Q: What chemical problem does this site pose?

A: The target, a late competence development ComFB family protein from Gammaproteobacteria, presents a largely helical surface where aromatic and aliphatic side chains lie among charged ones. An antibody has to cover the greasy parts while giving any charge it buries a partner to replace water.

Q: The target sequence is: MFQIKNFYEQLVQDYLWKRMEGEREEPWEGFFEDVACLALNRLPCRYVRHTVDLGAHLGDQDFADMESKVAEAVDKAIEQVRTHPRHRD

The starting antibody Fv is: VH: DVQLKQSGPGLVQPSQSLSITCTVSGFSLTIRAIHWVRQSPGKGLEWLGVIWRDGKTYYNAAFISRLTISKDNSKSQVFFKMNSLQANDTGIYYCGRMGSTRYIDYWGQGTSVTVSS VL: DIQMTQTTSSLSASLGDRVTISCRASQDTDFRLNWYQQKPDGTVKLLIYYIFRRHSGVPSRFSGSGSGTDYSLTISNLEQEDIATYFCQQSNSLPYTFGGGTKLEIK

This is the structural model for those sequences.
Amino acid sequence: MFQIKNFYEQLVQDYLWKRMEGEREEPWEGFFEDVACLALNRLPCRYVRHTVDLGAHLGDQDFADMESKVAEAVDKAIEQVRTHPRHRD
Amino acid sequence: DVQLKQSGPGLVQPSQSLSITCTVSGFSLTIRAIHWVRQSPGKGLEWLGVIWRDGKTYYNAAFISRLTISKDNSKSQVFFKMNSLQANDTGIYYCGRMGSTRYIDYWGQGTSVTVSS
Amino acid sequence: DIQMTQTTSSLSASLGDRVTISCRASQDTDFRLNWYQQKPDGTVKLLIYYIFRRHSGVPSRFSGSGSGTDYSLTISNLEQEDIATYFCQQSNSLPYTFGGGTKLEIK
């Protein structure tokens, strides 16, 4: 068994958490999960091993580019989910 | 420029209350949460609690029975009150601003608190 | 709660040295490992977040790394102003928790 992670998952979670101040302000149960899924499906992949040091591979501009993509993807996903709500079960 | 200024040093008698005011500048309390952390000889750095931009609070379970954090956005002030102080509450108390993600990016200068026996 | 352990409480080094400070988490921090510098006067500043990301204005001689739940802060070319106590901290879950600190001294 091995572990790999998509670094965009942490960036999406933290951007959404920051935008919502880390508290639950969901319009309904599953809102954040729906937003995260839509945002991640609009982002490229950045898979790393659990123990890999990303600092050796990412410059400041690379990280800034990733953050900008995350902000755009999450903001669009929030708007989409808010205007087309769906039940989650 | 971002600054967090704390009220001056506190000398507190056992069983009394501690009150600290954190006055912020360079940003609005309506856009950033404020954390509180203390440093004591016995326990090192301990996270005490947070007040979010909407005014909701979350406290470390070890302190929840005696800690109250509140704020006045119009005065740019955050208020920290802890009741029933004992000698082991002696230490330096800090307020700190939540950064763009989950970290504390700017810290107040600290308030030295001595609980005399 | 996630426990953070810095087993080395103090280090002595010479100017110009390369110094590595270690930190271990009791469980996965999901990249949310930060480093703070506390100067002797009590002033605290953020150095590094997301294990390796330098905060604005932090000199490039500071770097962070991690493997599993083991994390390191490295200071290359040690300078006089680097005399401080260094704390790791996890921000994956509340309550946030800190390592015990590593005090760096110049010999």

Numbering runs sequentially along each chain, not by an antibody scheme. How are mutations judged?

A: Structures and binding changes alike are computed, with nothing measured at the bench. Each variant is compared with the parent sequence, the best design so far.

Q: What happens in round 1, with heavy-chain M98K+S100Q and light-chain D30Y+R32T?

A: Predicted affinity is lower. In the parent's CDR-H3, M98 rests on target W17 and S100 grazes target K18. In CDR-L1, D30 and R32 form salt bridges with target K5 and D14, respectively. Removing both charges plausibly hurts, but the variant has no reliable pose to confirm this.

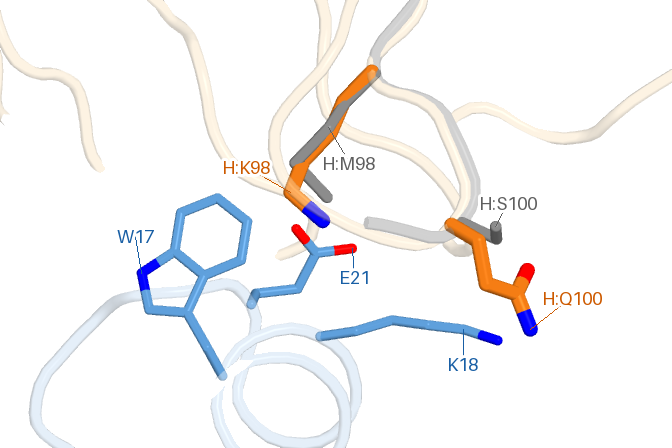
Heavy-chain M98K+S100Q is overlaid on the parent's pose near target W17, K18 and E21, with old side chains gray, new ones orange and target residues blue. Dashes in these pictures mark polar contacts in a single prediction; the description keeps to bonds found in a majority of the models.

Q: Round 2 pairs heavy-chain W52Q with light-chain Y96W. How does it fare?

A: The pair is predicted to impair binding. W52 in CDR-H2 lies against target W17, G22 and E23, while Y96 in CDR-L3 only brushes target W17. Glutamine lacks tryptophan's broad packing face, a possible cause, though the new contacts are uncertain.

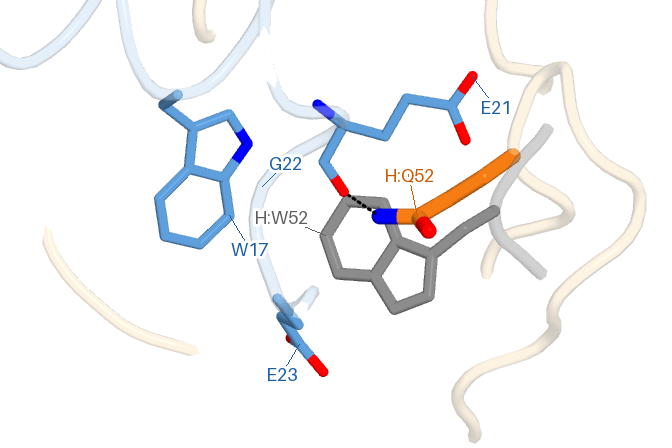
Heavy-chain W52Q is shown with target W17, E21, G22 and E23.

Q: And round 3, heavy-chain R32K+A33V with light-chain R53V+N92L?

A: Predicted affinity is higher, and this becomes the parent sequence. In CDR-L2, V53 keeps arginine's contact with target F63 but gives up its salt bridge to target D60, suggesting that compact nonpolar packing suffices. In CDR-H1, both old residues skim target E21; now K32 sits near the like-charged target K18, and V33 has no stable contact. Position 92 in CDR-L3 has none before or after. Elsewhere, heavy-chain M98 and G99 engage target K18, and heavy-chain K56 meets target R24. No mutation can be credited alone.

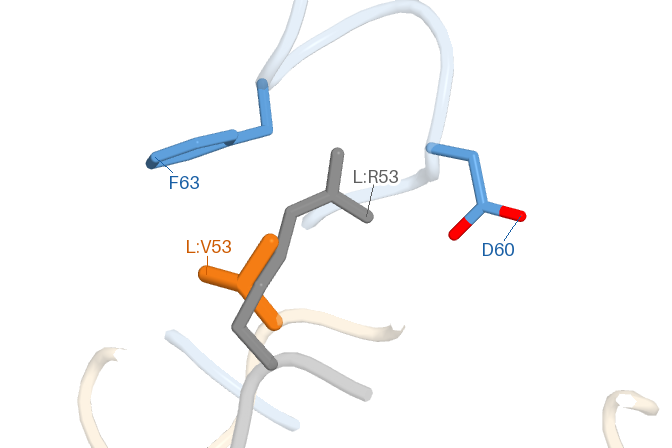
Light-chain R53V is shown with target D60 and F63.

Q: What about light-chain F31E+R32K in round 4?

A: It is strongly disfavored by the calculation. F31 in CDR-L1 nestles among target K5, F7, Q10, T51 and L54, while neighboring R32 bonds to target Q13 and D14. The variant cannot be placed confidently, but glutamate probably suits that partly greasy patch poorly, and lysine offers fewer hydrogen bonds than arginine.

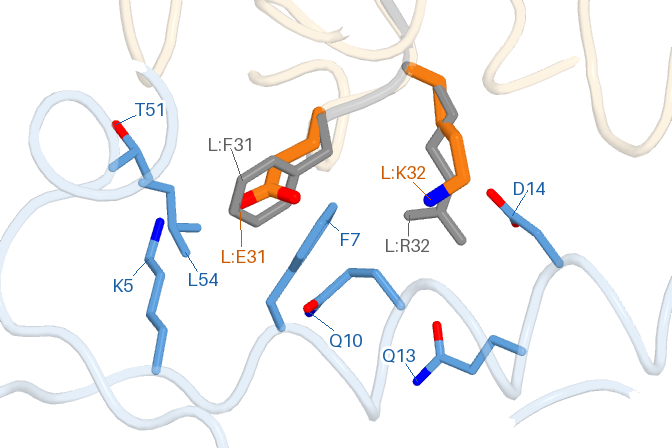
Light-chain F31E+R32K is overlaid on the parent's pose near target F7, Q10, D14 and L54.

Q: Round 5 brings heavy-chain W52Q+G99A. What follows?

A: Predicted affinity is much lower, with no dependable pose. The parent's W52 touches target W17, E21 and G22, and the backbone of G99 in CDR-H3 hydrogen-bonds to target K18. Losing the ring is again a suspect, although alanine could also restrict a backbone shape that glycine allows.

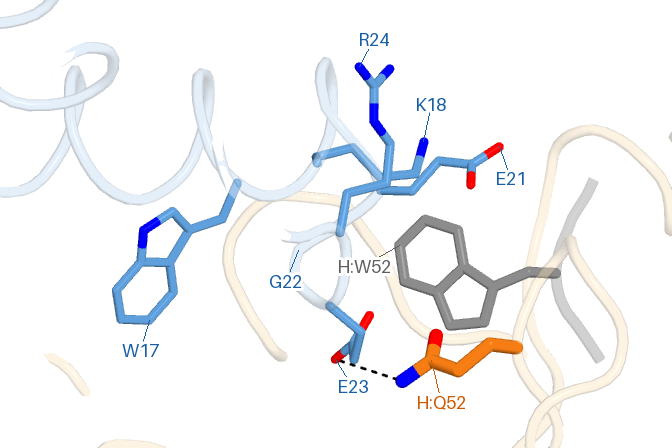
Heavy-chain W52Q is shown with target W17, K18, E21 and G22.

Q: How does round 6 go, with heavy-chain Y103S and light-chain T29V?

A: It is predicted to improve binding greatly, and both mutations join the parent sequence. Neither position, in CDR-H3 and CDR-L1 respectively, holds a steady target contact before or after. The pose shifts, however: heavy-chain K32 leaves target K18 for a salt bridge with target E21, which heavy-chain I31 now touches too. Heavy-chain W52 lets go of target E21 and G22. The benefit seems indirect, perhaps from exchanging repulsion for attraction.

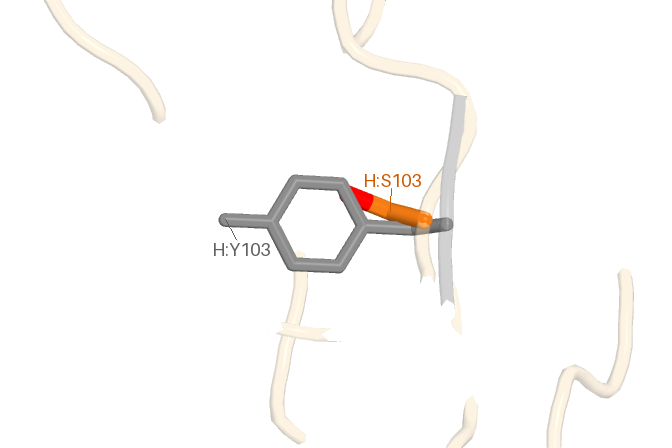
Heavy-chain Y103S is shown with the old binder overlaid on the new pose and no target residue close enough to draw.

Q: Round 7 combines heavy-chain K32R+W52Y with light-chain D30G+V53R. The result?

A: Predicted affinity is far lower. Heavy-chain R32 preserves the bridge to target E21, and light-chain R53 keeps target F63 while pairing with target E67. But heavy-chain Y52 loses target W17, and light-chain G30 loses the bridge to target K5. The parent's hydrogen bonds from light-chain framework G66 and S67 to target D53 and T51 also vanish. These losses apparently outweigh the new charge pair.

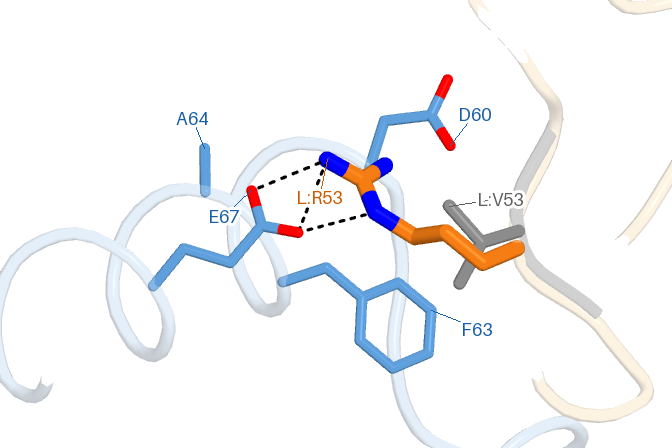
Light-chain V53R is shown with target D60, F63, A64 and E67.

Q: What does light-chain D30N+Y96W do in round 8?

A: It is disfavored by the calculation. The binder's N30 resembles aspartate in shape but is neutral, so the salt bridge to target K5 fades to a glancing contact. Neither ring at light-chain 96 steadily reaches the target. The missing charge is a reasonable explanation, though nearby hydrogen bonds also rearrange.

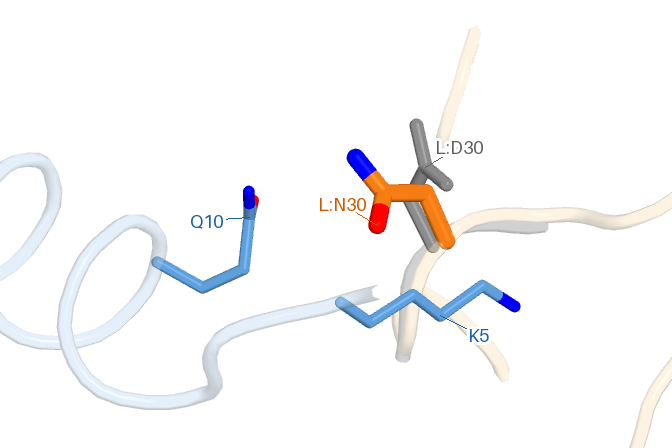
Light-chain D30N is shown with target K5 and Q10.

Q: And heavy-chain S100Y with light-chain F31H, in round 9?

A: Together they are predicted to impair binding severely. Heavy-chain Y100 keeps serine's contact with target K18 and adds target D14. Light-chain H31 touches target F7 and T51 but loses target K5, Q10 and L54, and heavy-chain W52 comes off target W17. The smaller, more polar histidine may fill phenylalanine's place poorly, or the bulky tyrosine may displace the binder.

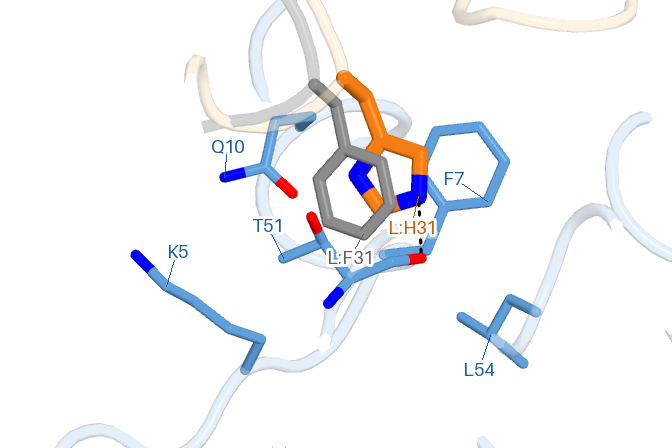
Light-chain F31H is shown with target K5, F7, Q10, T51 and L54.

Q: Round 10 has heavy-chain S100R and light-chain F31Y+R32K+V53A. How does it compare?

A: Predicted affinity is much lower, and no trustworthy pose emerges. Judging from the parent, heavy-chain R100 would bring positive charge beside target K18. In the light chain, Y31 adds a hydroxyl around target F7 and L54, K32 alters a partner of target D14, and A53 offers target F63 less surface. Any of these could contribute.

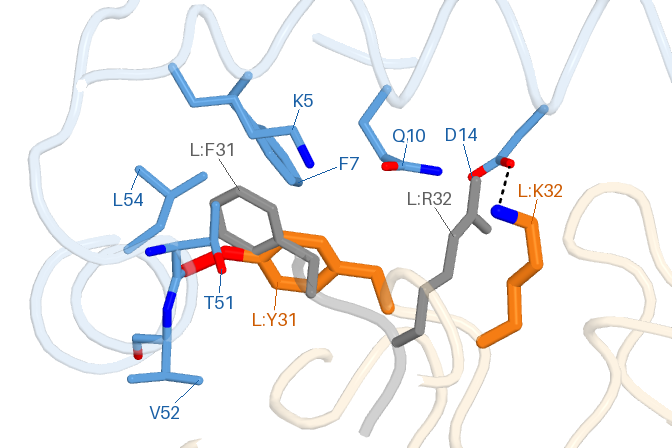
Light-chain F31Y+R32K is shown with target F7, Q10, D14 and L54.

Q: What of round 11, heavy-chain I104L with light-chain V53R?

A: The pair is heavily disfavored by the calculation. Position 104 in CDR-H3 has no lasting target contact either way. Light-chain R53 still meets target F63 and adds bridges to target D60 and E67. Yet light-chain D30 loses its bridge to target K5, and the framework bonds to target T51 and D53 break, as in round 7. Accommodating arginine may cost more elsewhere than it gains locally.

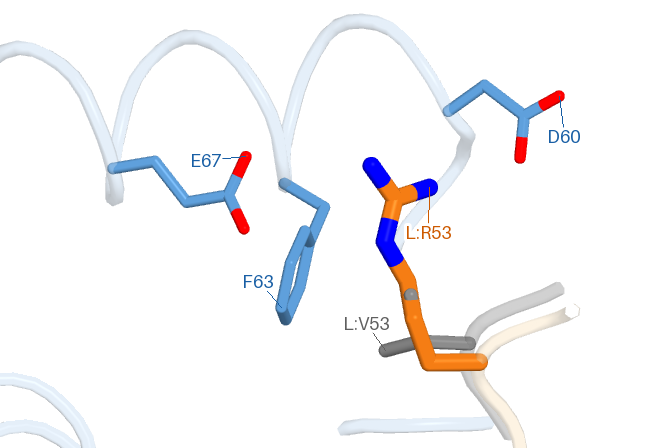
Light-chain V53R is shown with target D60, F63 and E67.

Q: Round 12 is heavy-chain V33A+S100N+T101G+R102K. What happens?

A: Predicted affinity is far lower. The parent's V33 and T101 contact the target only faintly, but its S100 lies against target K18 and its R102 pairs with target D14. Lysine may reproduce that pairing poorly, and glycine may loosen CDR-H3, though the variant's placement is unresolved.

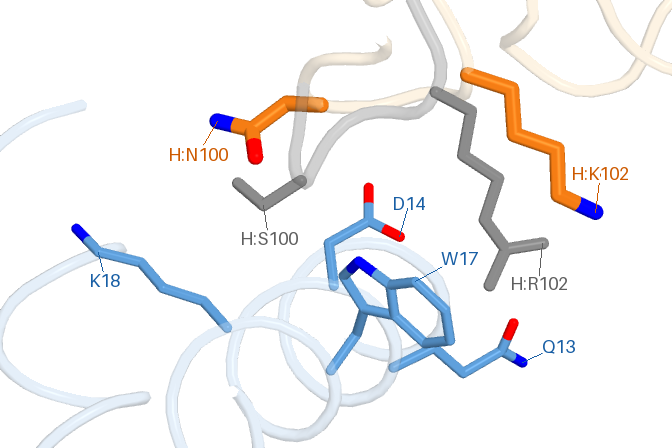
Heavy-chain S100N+R102K is overlaid on the parent's pose near target Q13, D14, W17 and K18.

Q: And light-chain D30W+Y50V in round 13?

A: This is predicted to impair binding sharply. Y50 in CDR-L2 contacts target F7, L11 and F63 while hydrogen-bonding to target D14. Valine has neither that reach nor the hydroxyl, and tryptophan cannot replace aspartate's charge opposite target K5. Without a credible pose, both explanations remain inferences.

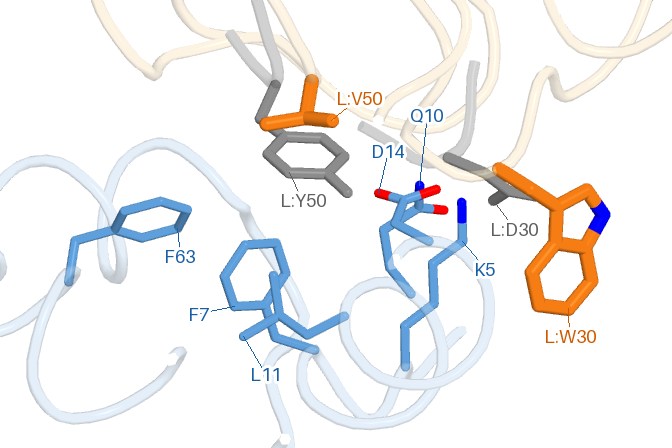
Light-chain D30W+Y50V is shown with target K5, F7, L11, D14 and F63.

Q: How about round 14, light-chain Y50M+R54P?

A: It is strongly disfavored by the calculation, and its geometry is uncertain. Methionine is greasy but cannot replace tyrosine's hydrogen bond to target D14. Proline removes the salt bridge from light-chain R54 to target D60 and may distort CDR-L2.

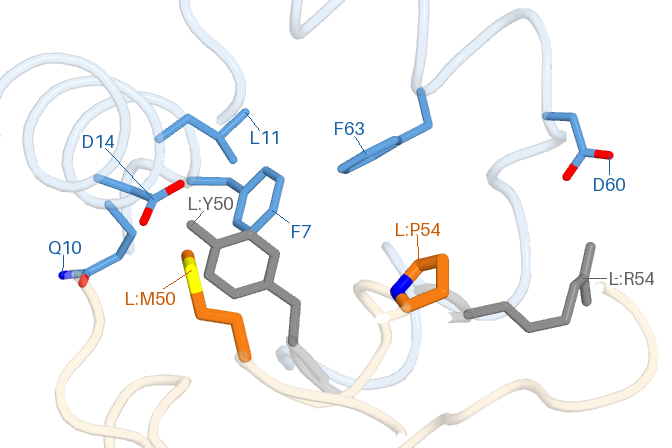
Light-chain Y50M+R54P is shown with target F7, L11, D14, D60 and F63.

Q: What comes of round 15, heavy-chain I31M+R53Y+R102N with light-chain R32Y?

A: Predicted affinity is much lower. In the parent, heavy-chain I31 touches target E21, and R53 in CDR-H2 leans on target W17. Heavy-chain R102 and light-chain R32 both pair with target D14. Removing both positive partners from that acid is a likely cost, although no firm pose shows it.

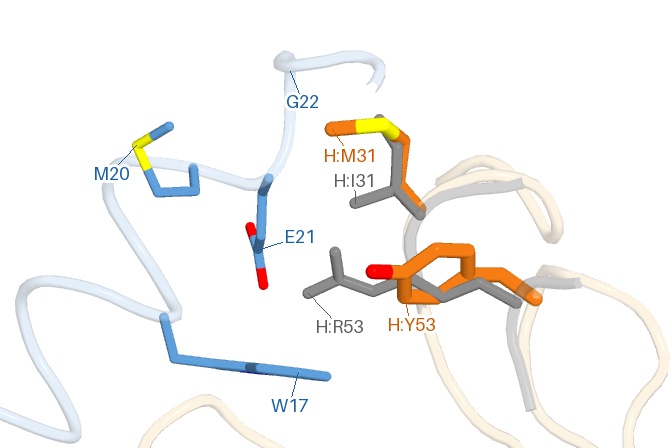
Heavy-chain I31M+R53Y is overlaid on the parent's pose near target W17, M20, E21 and G22.

Q: Which design is best overall?

A: The round 6 design, carrying heavy-chain R32K+A33V+Y103S and light-chain T29V+R53V+N92L. Its predicted affinity is far higher than the start's, and its interface is modelled with moderate confidence.

Its sequence is: VH: DVQLKQSGPGLVQPSQSLSITCTVSGFSLTIKVIHWVRQSPGKGLEWLGVIWRDGKTYYNAAFISRLTISKDNSKSQVFFKMNSLQANDTGIYYCGRMGSTRSIDYWGQGTSVTVSS VL: DIQMTQTTSSLSASLGDRVTISCRASQDVDFRLNWYQQKPDGTVKLLIYYIFVRHSGVPSRFSGSGSGTDYSLTISNLEQEDIATYFCQQSLSLPYTFGGGTKLEIK

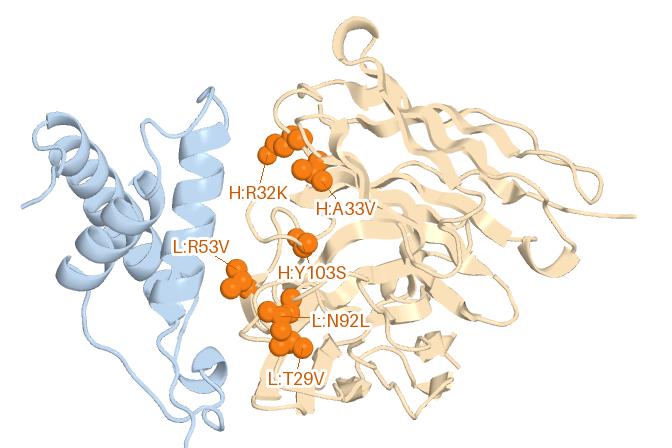
The whole final complex is shown with the target pale blue, the binder pale orange and side chains that differ from the start as orange spheres.

Q: What does this target want from a binder?

A: The predictions favor aromatic packing ringed by matched charges. Light-chain F31, Y50 and F52 cover the patch around target F7, with compact light-chain V53 against target F63, while heavy-chain W52 and M98 meet target W17. Target D14 takes arginines at light-chain 32 and heavy-chain 102, plus the light-chain Y50 hydroxyl. Target K5 takes aspartates at light-chain 28 and 30, target E21 takes heavy-chain K32, and target D60 takes light-chain R54.

The predictions disfavor variants that shrink the contacting rings or make them more polar, strip charged partners from target K5 or D14, or restore arginine at light-chain 53, even with its added salt bridges. Positions outside direct contact deserve attention too, since they may shift the pose. Because every round changes several residues, each single-position preference remains an inference.